Target, maltodextrin glucosidase from Vibrio (possibly one domain of it): MPFLFHPQSEDGLSFDGTHLTVTLHIEPIQDISKVVLRHEPDNEQFFVEMSQLEDKGRLQTWQARFPINQDRDVTHYVFKVQTTTAQYWLDARGVTNRIPPKEYHFKFNAEHRPADWVQSQVFYQSS

Starting binder, a nanobody numbered sequentially along the chain: EVQLVESGGGVVQPGGSLRLSCVASRIGYDLDFMAWYRQTPGNQRDWLATIGIEDKTFYADSVKGRFTVSRDNAKNTVYLQMNSLRPEDTALYYCRDYSRNYWGQGTLVTVSS

The predicted pose of the binder on its target:
């Protein structure tokens, strides 16, 4: 299985209040034809084509930016890498040839933010 | 056939440090994509750190700045340097080979006063 890696951290996941930006790292594999993110807005499958970022190293960096529903719903997402001969999926367990079951999708909750105590503590004398 | 063996776990006070080692059983083993995870009882394994090709590293937010992953190919070993340890870092620590989906047996870290 090729190395496909999504950091579930600031390095690979950011949210600006309306859009989620996700990052996927891919080892050099030949003949990549498409890299996509799959998520299910409104319980329907939706694919976002990812774009390769410019990188000087051998490890490829791919990103997608997409809007999410800010209701209290959890956003589920997975990655697919299509080559001329194969397709690979990445879910929270790792790389697989099978369509990932929803319970193993990556999850993002828009209601999760920096702890509210941090916001309330910002009001002491601006230093 | 190849085994990953973690070591270096133990009991340490809060604020202390430990260095974990993960040794592959075969010399010249490909360590290009290695990771550290930890697990507390009743929970799934949590990703902590990954080291890729060209020493590219990635960290979970909860350990960034406190933990450092590194590799010594000559010793066939991946390290996790853990500093500023907290009681919530108490767990069983595993190394993983991403390419082959191999896991070590784990090494226990206990952080307690």
């Amino acid at each position: 299985m090729p190395f496909l890696f999504h950091p579930q951290s600031e390095d690979g996941l950011s949210f600006d209040g309306t859009h989620l930006t996700v990052t996927l790292h891919i080892e050099p594999i030949q003949d990549i034809s498409k890299v996509v993110l799959r998520h299910e807005p409104d319980n329907e499958q939706f694919f976002v084509e990812m774009s390769q970022l410019e990188d000087k190293g051998r490890l490829q960096t791919w990103q997608a930016r997409f809007p999410i529903n800010q209701d209290r719903d959890v956003t589920h997402y997975v990655f697919k890498v299509q080559t001329t001969t194969a397709q690979y999926w990445l879910d929270a367990r790792g790389v697989t040839n099978r369509i990932p079951p929803k319970e193993y999708h990556f999850k993002f909750n828009a209601e999760h933010r920096p702890a509210d105590w941090v916001q309330s503590q910002v009001f002491y004398q601006s230093s | 056939e190849v085994q990953l063996v973690e070591s270096g776990g133990g009991v340490v006070q809060p604020g202390g440090s430990l260095r974990l080692s993960c040794v592959a059983s075969r010399i010249g083993y490909d360590l290009d994509f290695m990771a550290w995870y930890r697990q507390t009882p009743g929970n799934q394994r949590d990703w902590l750190a990954t080291i890729g090709i060209e020493d590219k590293t990635f960290y979970a937010d909860s350990v960034k700045g406190r933990f450092t992953v590194s590799r010594d190919n000559a010793k066939n070993t991946v390290y996790l340097q853990m500093n500023s340890l907290r009681p919530e870092d108490t767990a069983l620590y595993y190394c993983r080979d991403y390419s082959r989906n191999y896991w070590g047996q784990g090494t226990l870290v206990t952080v307690s006063s």

Every structure and every effect described here comes from a structure prediction model's view of the interface, and none has been confirmed by experiment.

### Variant 1: R96G + Y98R

Q: Two CDR3 residues of the starting binder change together: Arg96 to glycine and Tyr98 to arginine. What happens to predicted binding?

A: The pair is predicted to be strongly deleterious, so the starting design remains the incumbent. There, the Arg96 side chain hydrogen-bonds to the backbone of target Arg93, and Tyr98 packs against target Phe3 and Phe5. With both replaced, the model finds no reliable placement for the binder, so new contacts can't be read. One likely factor is that glycine has no side chain with which to make the Arg96 bond.

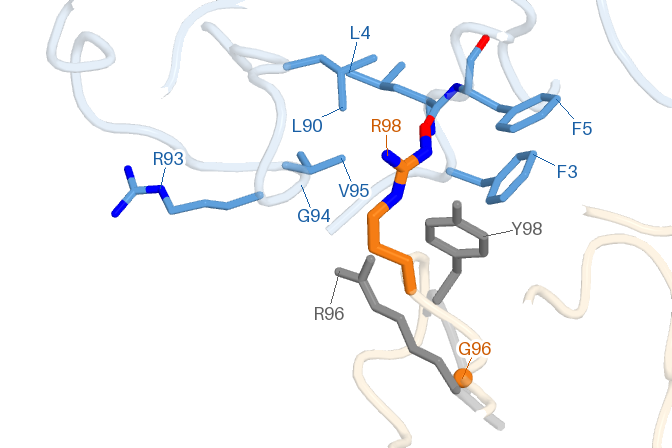
Close-up of R96G + Y98R, with the old side chains in gray, the new ones in orange and target residues including Phe3, Phe5 and Arg93 in blue. These views use one predicted model apiece and draw its polar contacts as dashes; some don't hold up in repeat predictions, and the text doesn't count them.

### Variant 2: K56I + S99R

Q: Lys56 in CDR2 becomes isoleucine, and Ser99 in CDR3 becomes arginine. Does the interface gain or lose?

A: This variant is predicted to improve binding, and both changes carry forward into a new incumbent. The binder's Lys56 only grazes target Leu59; Ile56 packs against both Leu59 and the target's own Lys56, which Phe58 now touches too. Ser99 has little contact with target Met1, whereas the Arg99 side chain hydrogen-bonds to Met1's backbone and forms a salt bridge with target Glu27. Pairing opposite charges at Glu27 probably helps, but the two changes are not separated.

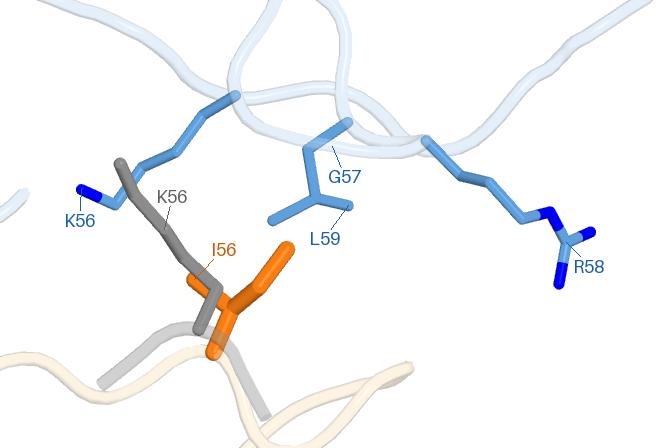
Close-up of K56I beside target Lys56, Gly57, Arg58 and Leu59.

### Variant 3: E54D + Y59M

Q: In CDR2, Glu54 is shortened to aspartate and Tyr59 becomes methionine. What is the expected effect?

A: It is predicted to be neutral, and the incumbent stays. Glu54 packs on target Arg58 and hydrogen-bonds to its backbone; Asp54 keeps the packing and swaps that bond for a salt bridge with Arg58. At position 59, the binder's backbone loses its hydrogen bond to target Ser9, and Trp47 no longer packs on target Pro7. Gains and losses may simply offset each other.

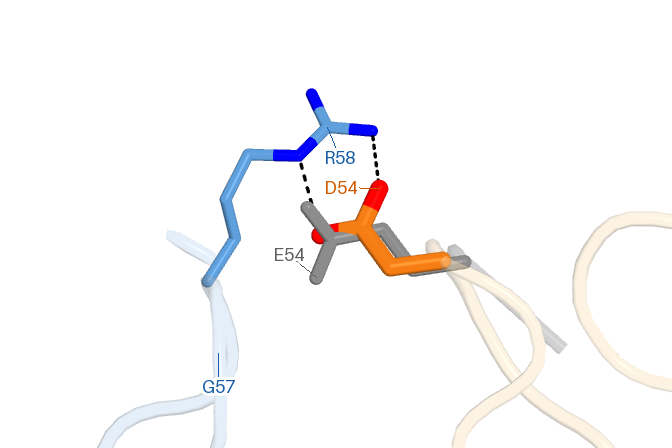
Close-up of E54D beside target Gly57 and Arg58.

### Variant 4: I53F + I56L

Q: Two CDR2 isoleucines change, Ile53 to phenylalanine and Ile56 to leucine. Does reshaping these greasy side chains help?

A: No: the combination is predicted to impair binding and is set aside. Phe53 still packs on target Arg58 and Leu59, as Ile53 does. Leu56 keeps Leu59 but loses target Lys56, and Glu54 loses its hydrogen bond to the Arg58 backbone. The bulkier Phe53 may disturb its neighbor Glu54, though the contacts don't prove it.

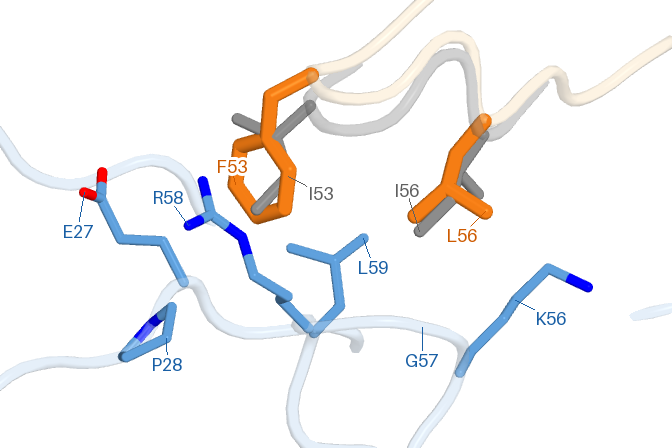
Close-up of I53F + I56L beside target residues including Lys56, Arg58 and Leu59.

### Variant 5: F58H + Y98W

Q: Phe58 in CDR2 becomes histidine while Tyr98 in CDR3 becomes tryptophan. How does the interface respond?

A: Badly, according to the model: the variant is predicted to be strongly deleterious, and the incumbent holds. Phe58 packs against target Phe5, Pro7, His25, Lys56 and Leu59, and Tyr98 against Phe3 and Phe5. After the changes the binder has no dependable position on the target. Histidine is smaller and more polar than phenylalanine, which may suit this largely hydrophobic patch poorly, but tryptophan's share of the loss is unknown.

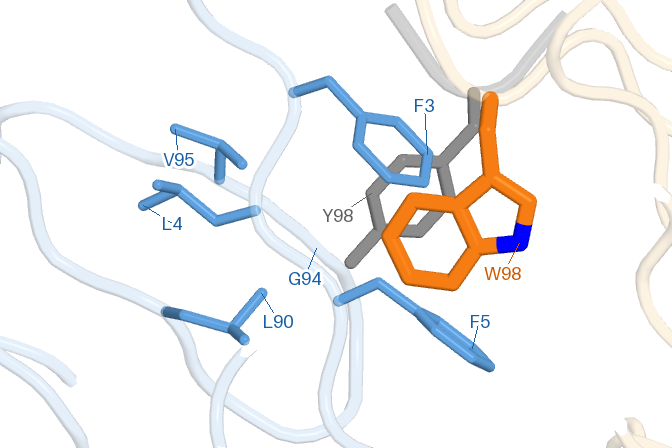
Close-up of Y98W beside target residues including Phe3, Leu4 and Phe5.

### Variant 6: E54S + F58Y

Q: Glu54 becomes serine and Phe58 becomes tyrosine, both in CDR2. What does the prediction say?

A: Binding is predicted to be severely impaired, so neither change is kept. The incumbent's Glu54 packs on target Arg58 and hydrogen-bonds to its backbone, while Phe58 covers the patch from Phe5 to Leu59. The modelled complex loses its definite arrangement here. Serine is shorter and lacks glutamate's negative charge, a plausible handicap beside positively charged Arg58; the part played by Tyr58 can't be told apart.

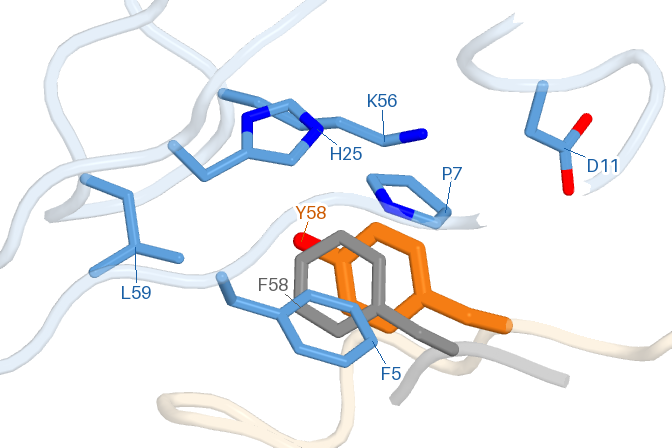
Close-up of F58Y beside target residues including Phe5, Pro7, His25 and Leu59.

### Variant 7: F58Y + Y98H

Q: The same tyrosine at position 58 now comes with Tyr98 changed to histidine. Is this pairing any better for the incumbent?

A: It is predicted to be deleterious, and the incumbent is unchanged. The binder settles in a shifted position where Tyr58 packs only on target Leu59, while His98 still reaches Phe3 and Phe5. Phe33 gains Leu59, Ile56 gains Arg58, and Glu54 gains a salt bridge with Arg58. Against that, Trp47 loses Pro7, Thr50 loses Phe5 and Ile53 loses Arg58. The shrunken hydrophobic contact around position 58 probably outweighs the gains.

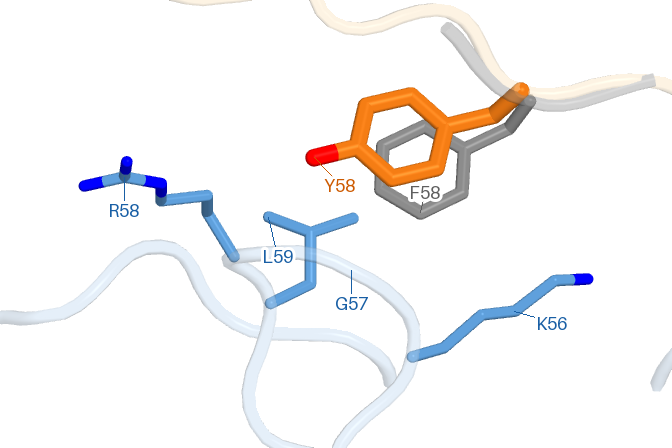
Close-up of F58Y, with the old binder laid onto the new pose, beside target Lys56, Gly57, Arg58 and Leu59.

### Variant 8: F58Y + R96G

Q: Tyr58 is combined this time with glycine in place of Arg96 in CDR3. What becomes of the complex?

A: The model predicts a strongly deleterious effect; the incumbent stands. Phe58's broad packing and the Arg96 hydrogen bond to the target Arg93 backbone are both put at risk, and no trustworthy pose emerges to show what replaces them. Glycine cannot supply the missing side-chain bond, which likely contributes, although Tyr58 is changed at the same time.

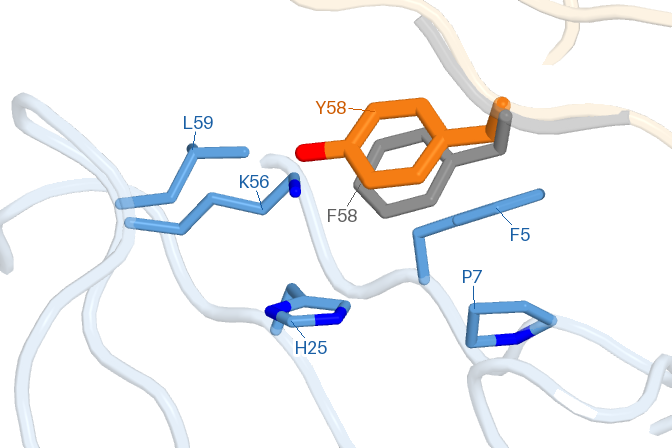
Close-up of F58Y, with the variant laid onto the earlier design's pose, beside target Phe5, Pro7, His25, Lys56 and Leu59.

### Variant 9: T57R + Y98Q

Q: Thr57 in CDR2 becomes arginine, and Tyr98 in CDR3 becomes glutamine. Do these polar replacements suit the site?

A: They are predicted to impair binding, and the incumbent is retained. Arg57 makes no more of target Lys56 than Thr57 does, touching it only lightly, and Gln98 still packs on Phe3 and Phe5. The binder shifts, however, and Arg99 trades its hydrogen bond to the Met1 backbone for packing on Phe3. Placing positive Arg57 near positive Lys56 may be unfavorable, but the contacts leave much of the loss unexplained.

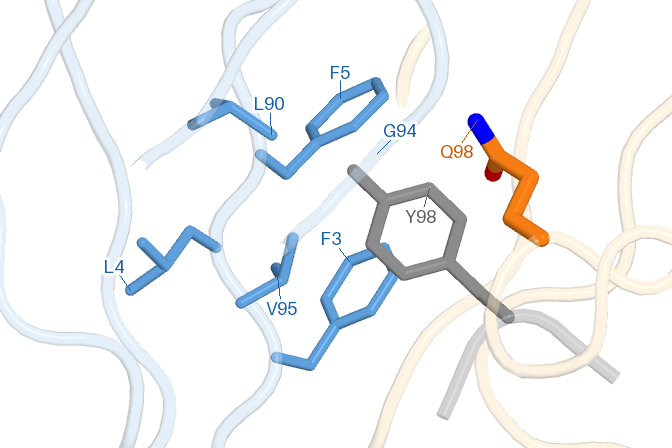
Close-up of Y98Q beside target residues including Phe3, Leu4 and Phe5.

### Variant 10: F33H + F58L

Q: Phe33 in CDR1 becomes histidine and Phe58 in CDR2 becomes leucine. Can the interface spare both phenyl rings?

A: Apparently not: the variant is predicted to be strongly deleterious and goes no further. In the incumbent, Phe33 packs on target Phe3, and Phe58 spans Phe5, Pro7, His25, Lys56 and Leu59. The altered binder is not placed with any confidence. Leucine is smaller than phenylalanine and probably covers less of that patch, though His33 may also matter.

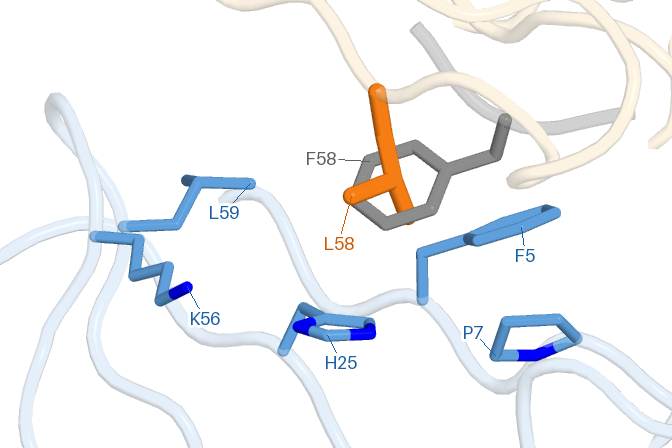
Close-up of F58L beside target Phe5, Pro7, His25, Lys56 and Leu59.

### Variant 11: F33Y + F58W

Q: The same two positions change again, Phe33 to tyrosine and Phe58 to tryptophan. What is the predicted result?

A: The pair is predicted to be beneficial, and both changes join the incumbent. Tyr33 keeps target Phe3 and adds Glu27 and Leu59. Trp58 retains all five of Phe58's partners and gains a hydrogen bond to His25. There are costs: Ile53 and Ile56 stop packing on Leu59, and Arg99 loses its bond to the Met1 backbone. Tryptophan's larger aromatic surface likely suits the patch, but credit stays shared with Tyr33.

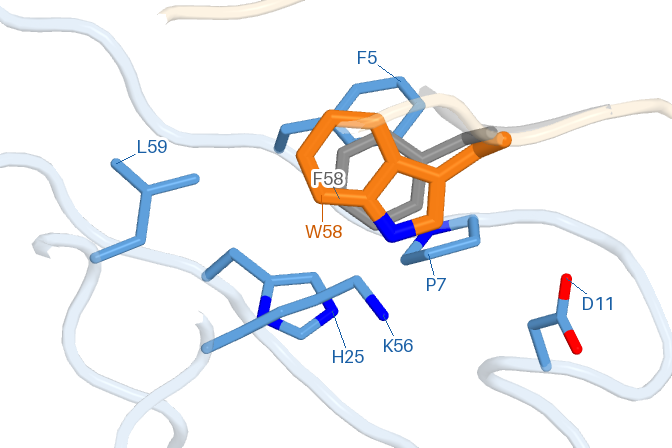
Close-up of F58W beside target residues including Phe5, Pro7, His25 and Leu59.

### Variant 12: R96K + R99G

Q: Two CDR3 arginines change, Arg96 to lysine and Arg99 to glycine. Can the incumbent do without them?

A: Not without a cost, since binding is predicted to be impaired and the incumbent stays. Lys96 preserves the side-chain hydrogen bond to the target Arg93 backbone. Gly99 has no steady contact, so the salt bridge with target Glu27 disappears, and Tyr33 also stops packing on Glu27. Losing the positive charge at 99 is the likelier cause, though the pair is not split.

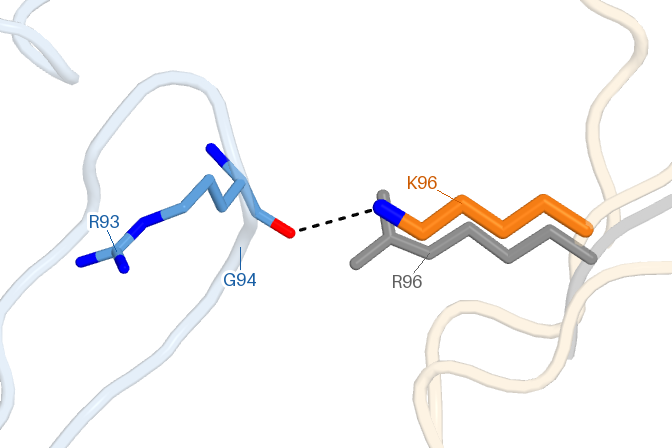
Close-up of R96K beside target Arg93 and Gly94.

### Variant 13: G52T + E54D

Q: In CDR2, Gly52 becomes threonine, and Glu54 becomes aspartate once more. How does this combination fare?

A: It is predicted to improve binding, and both changes are carried forward. Gly52 has no steady contact; Thr52 packs on target Phe3. Asp54 keeps Glu54's packing and backbone hydrogen bond at Arg58 and adds a salt bridge there. As the binder shifts, Thr50 gains Phe3, Trp58 gains Asp11, and Arg99 forms a backbone-to-backbone hydrogen bond with Met1. Trp58 loses its bond to His25, and Tyr59's backbone loses Ser9. Opposite charges at Asp54 and Arg58 plausibly help, alongside Thr52.

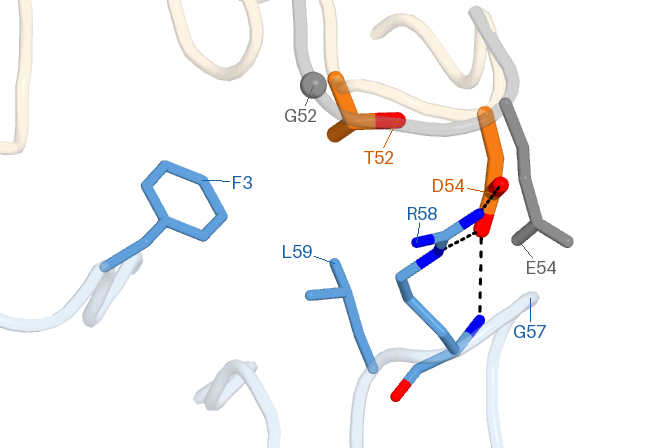
Close-up of G52T + E54D beside target Phe3, Gly57, Arg58 and Leu59.

### Variant 14: Y33M + R96A

Q: Tyr33 in CDR1 becomes methionine and Arg96 in CDR3 becomes alanine. What does the incumbent stand to gain or lose?

A: The change is predicted to be strongly deleterious, leaving the incumbent in place. Met33 keeps target Phe3 but drops Glu27 and Leu59, and Ala96 touches nothing steadily. In the shifted pose, Thr50 and Thr52 lose Phe3 and Ile53 loses Arg58. New bonds from Asp32 to Arg58 and from Tyr98 to the Leu4 backbone don't compensate. Alanine's side chain cannot hydrogen-bond, a probable part of the loss.

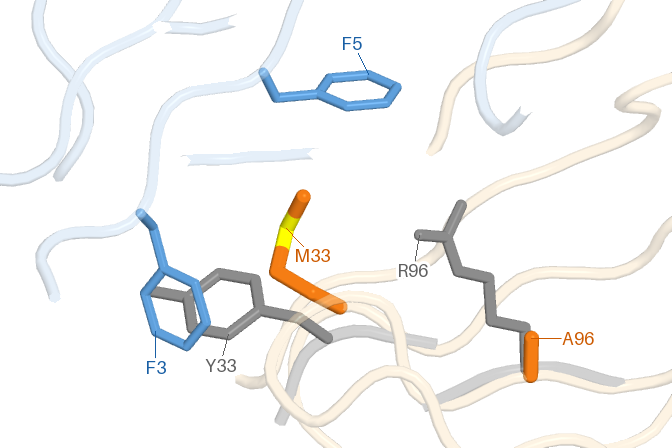
Close-up of Y33M + R96A, with the old binder laid onto the new pose, beside target Phe3 and Phe5.

### Variant 15: I56K + R99S

Q: Position 56 returns to lysine and position 99 to serine, as in the starting binder. Does the improved background tolerate this?

A: The reversal is predicted to impair binding, so Ile56 and Arg99 remain. Lys56 loses Ile56's packing on the target's Lys56, and Ser99 barely meets Met1, giving up the Glu27 salt bridge. The pose shifts: Trp47 regains Pro7, but Tyr33 loses Glu27, Thr50 loses Phe3 and Asp54 loses its bond to the Arg58 backbone. The missing charge pair with Glu27 is one likely reason.

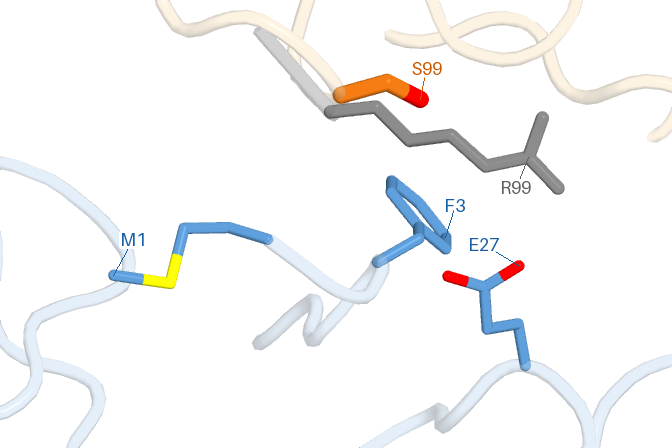
Close-up of R99S beside target Met1, Phe3 and Glu27.

### Variant 16: Y33L + R99S

Q: Ser99 appears again, now with Tyr33 changed to leucine. What is the modelled consequence?

A: Binding is predicted to be strongly impaired, and the incumbent persists. Leu33 packs only on target Phe3, without Tyr33's reach to Glu27 and Leu59, while Ser99 again lacks the salt bridge. Thr50 and Thr52 lose Phe3, and Asp54 loses its salt bridge with Arg58; Tyr59's backbone regains Ser9. Leucine's smaller, ringless side chain probably covers less of the target, but Ser99 shares the blame.

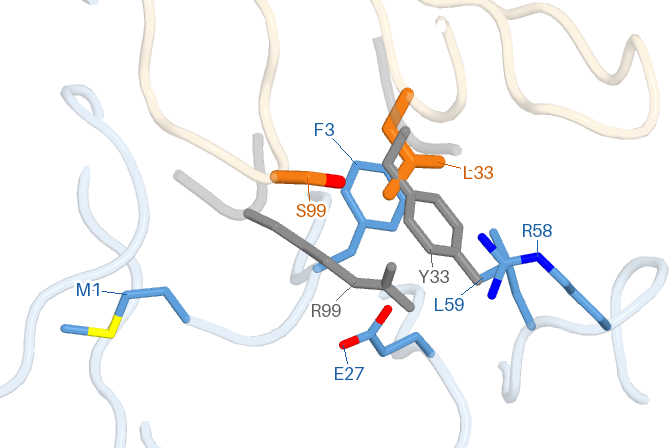
Close-up of Y33L + R99S beside target residues including Met1, Phe3, Glu27 and Leu59.

### Variant 17: Y33L + R96W

Q: Leu33 is now joined by tryptophan in place of Arg96. Can a large aromatic residue serve at position 96?

A: The prediction is strongly deleterious, and neither change is adopted. Leu33 again holds only target Phe3, and Trp96 finds no steady partner in place of the Arg93 backbone. In a shifted pose, Thr50 and Thr52 lose Phe3 and Tyr98 loses Phe5, with only Tyr59's backbone bond to Ser9 gained. Tryptophan lacks arginine's charge and strongly polar end, which may explain its poor fit here.

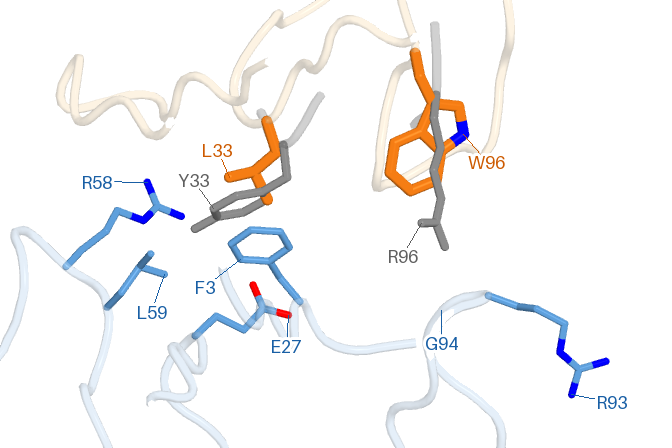
Close-up of Y33L + R96W beside target residues including Phe3, Glu27, Leu59 and Arg93.

### The design that stands

The overall best is the incumbent set by G52T + E54D. It differs from the starting binder by F33Y, G52T, E54D, K56I, F58W and S99R, and is predicted to bind far better.

Final binder: EVQLVESGGGVVQPGGSLRLSCVASRIGYDLDYMAWYRQTPGNQRDWLATITIDDITWYADSVKGRFTVSRDNAKNTVYLQMNSLRPEDTALYYCRDYRRNYWGQGTLVTVSS

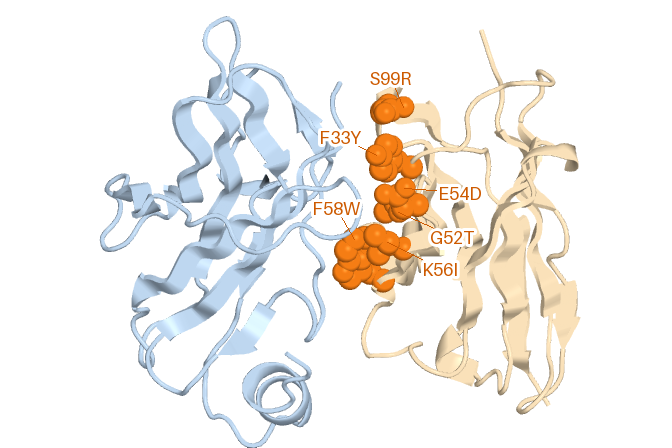
The whole final complex, target in pale blue and binder in pale orange, with the side chains that differ from the start as orange spheres.

Q: What does this target want from a binder?

A: The predictions favor a broad aromatic residue at 58, with tryptophan best, over the patch formed by target Phe5, Pro7, His25, Lys56 and Leu59. Tyrosine, histidine and leucine there appear only in losing pairs. Tyrosine suits 33, where histidine, methionine and leucine fare poorly in combination. Tyr98 is best left alone: every variant replacing it loses, though never in isolation.

Charge matters at the edges. An acidic residue at 54 suits target Arg58, and arginine at 99 suits Glu27. At 96, a side chain that can hydrogen-bond to the Arg93 backbone looks important; lysine keeps that bond, while glycine, alanine and tryptophan all sit in strongly losing pairs. Isoleucine at 56 and threonine at 52 add modest packing. Asp61 and Lys64, which contact Glu10 and Asp11, are never tested, so keeping them is simply the cautious choice.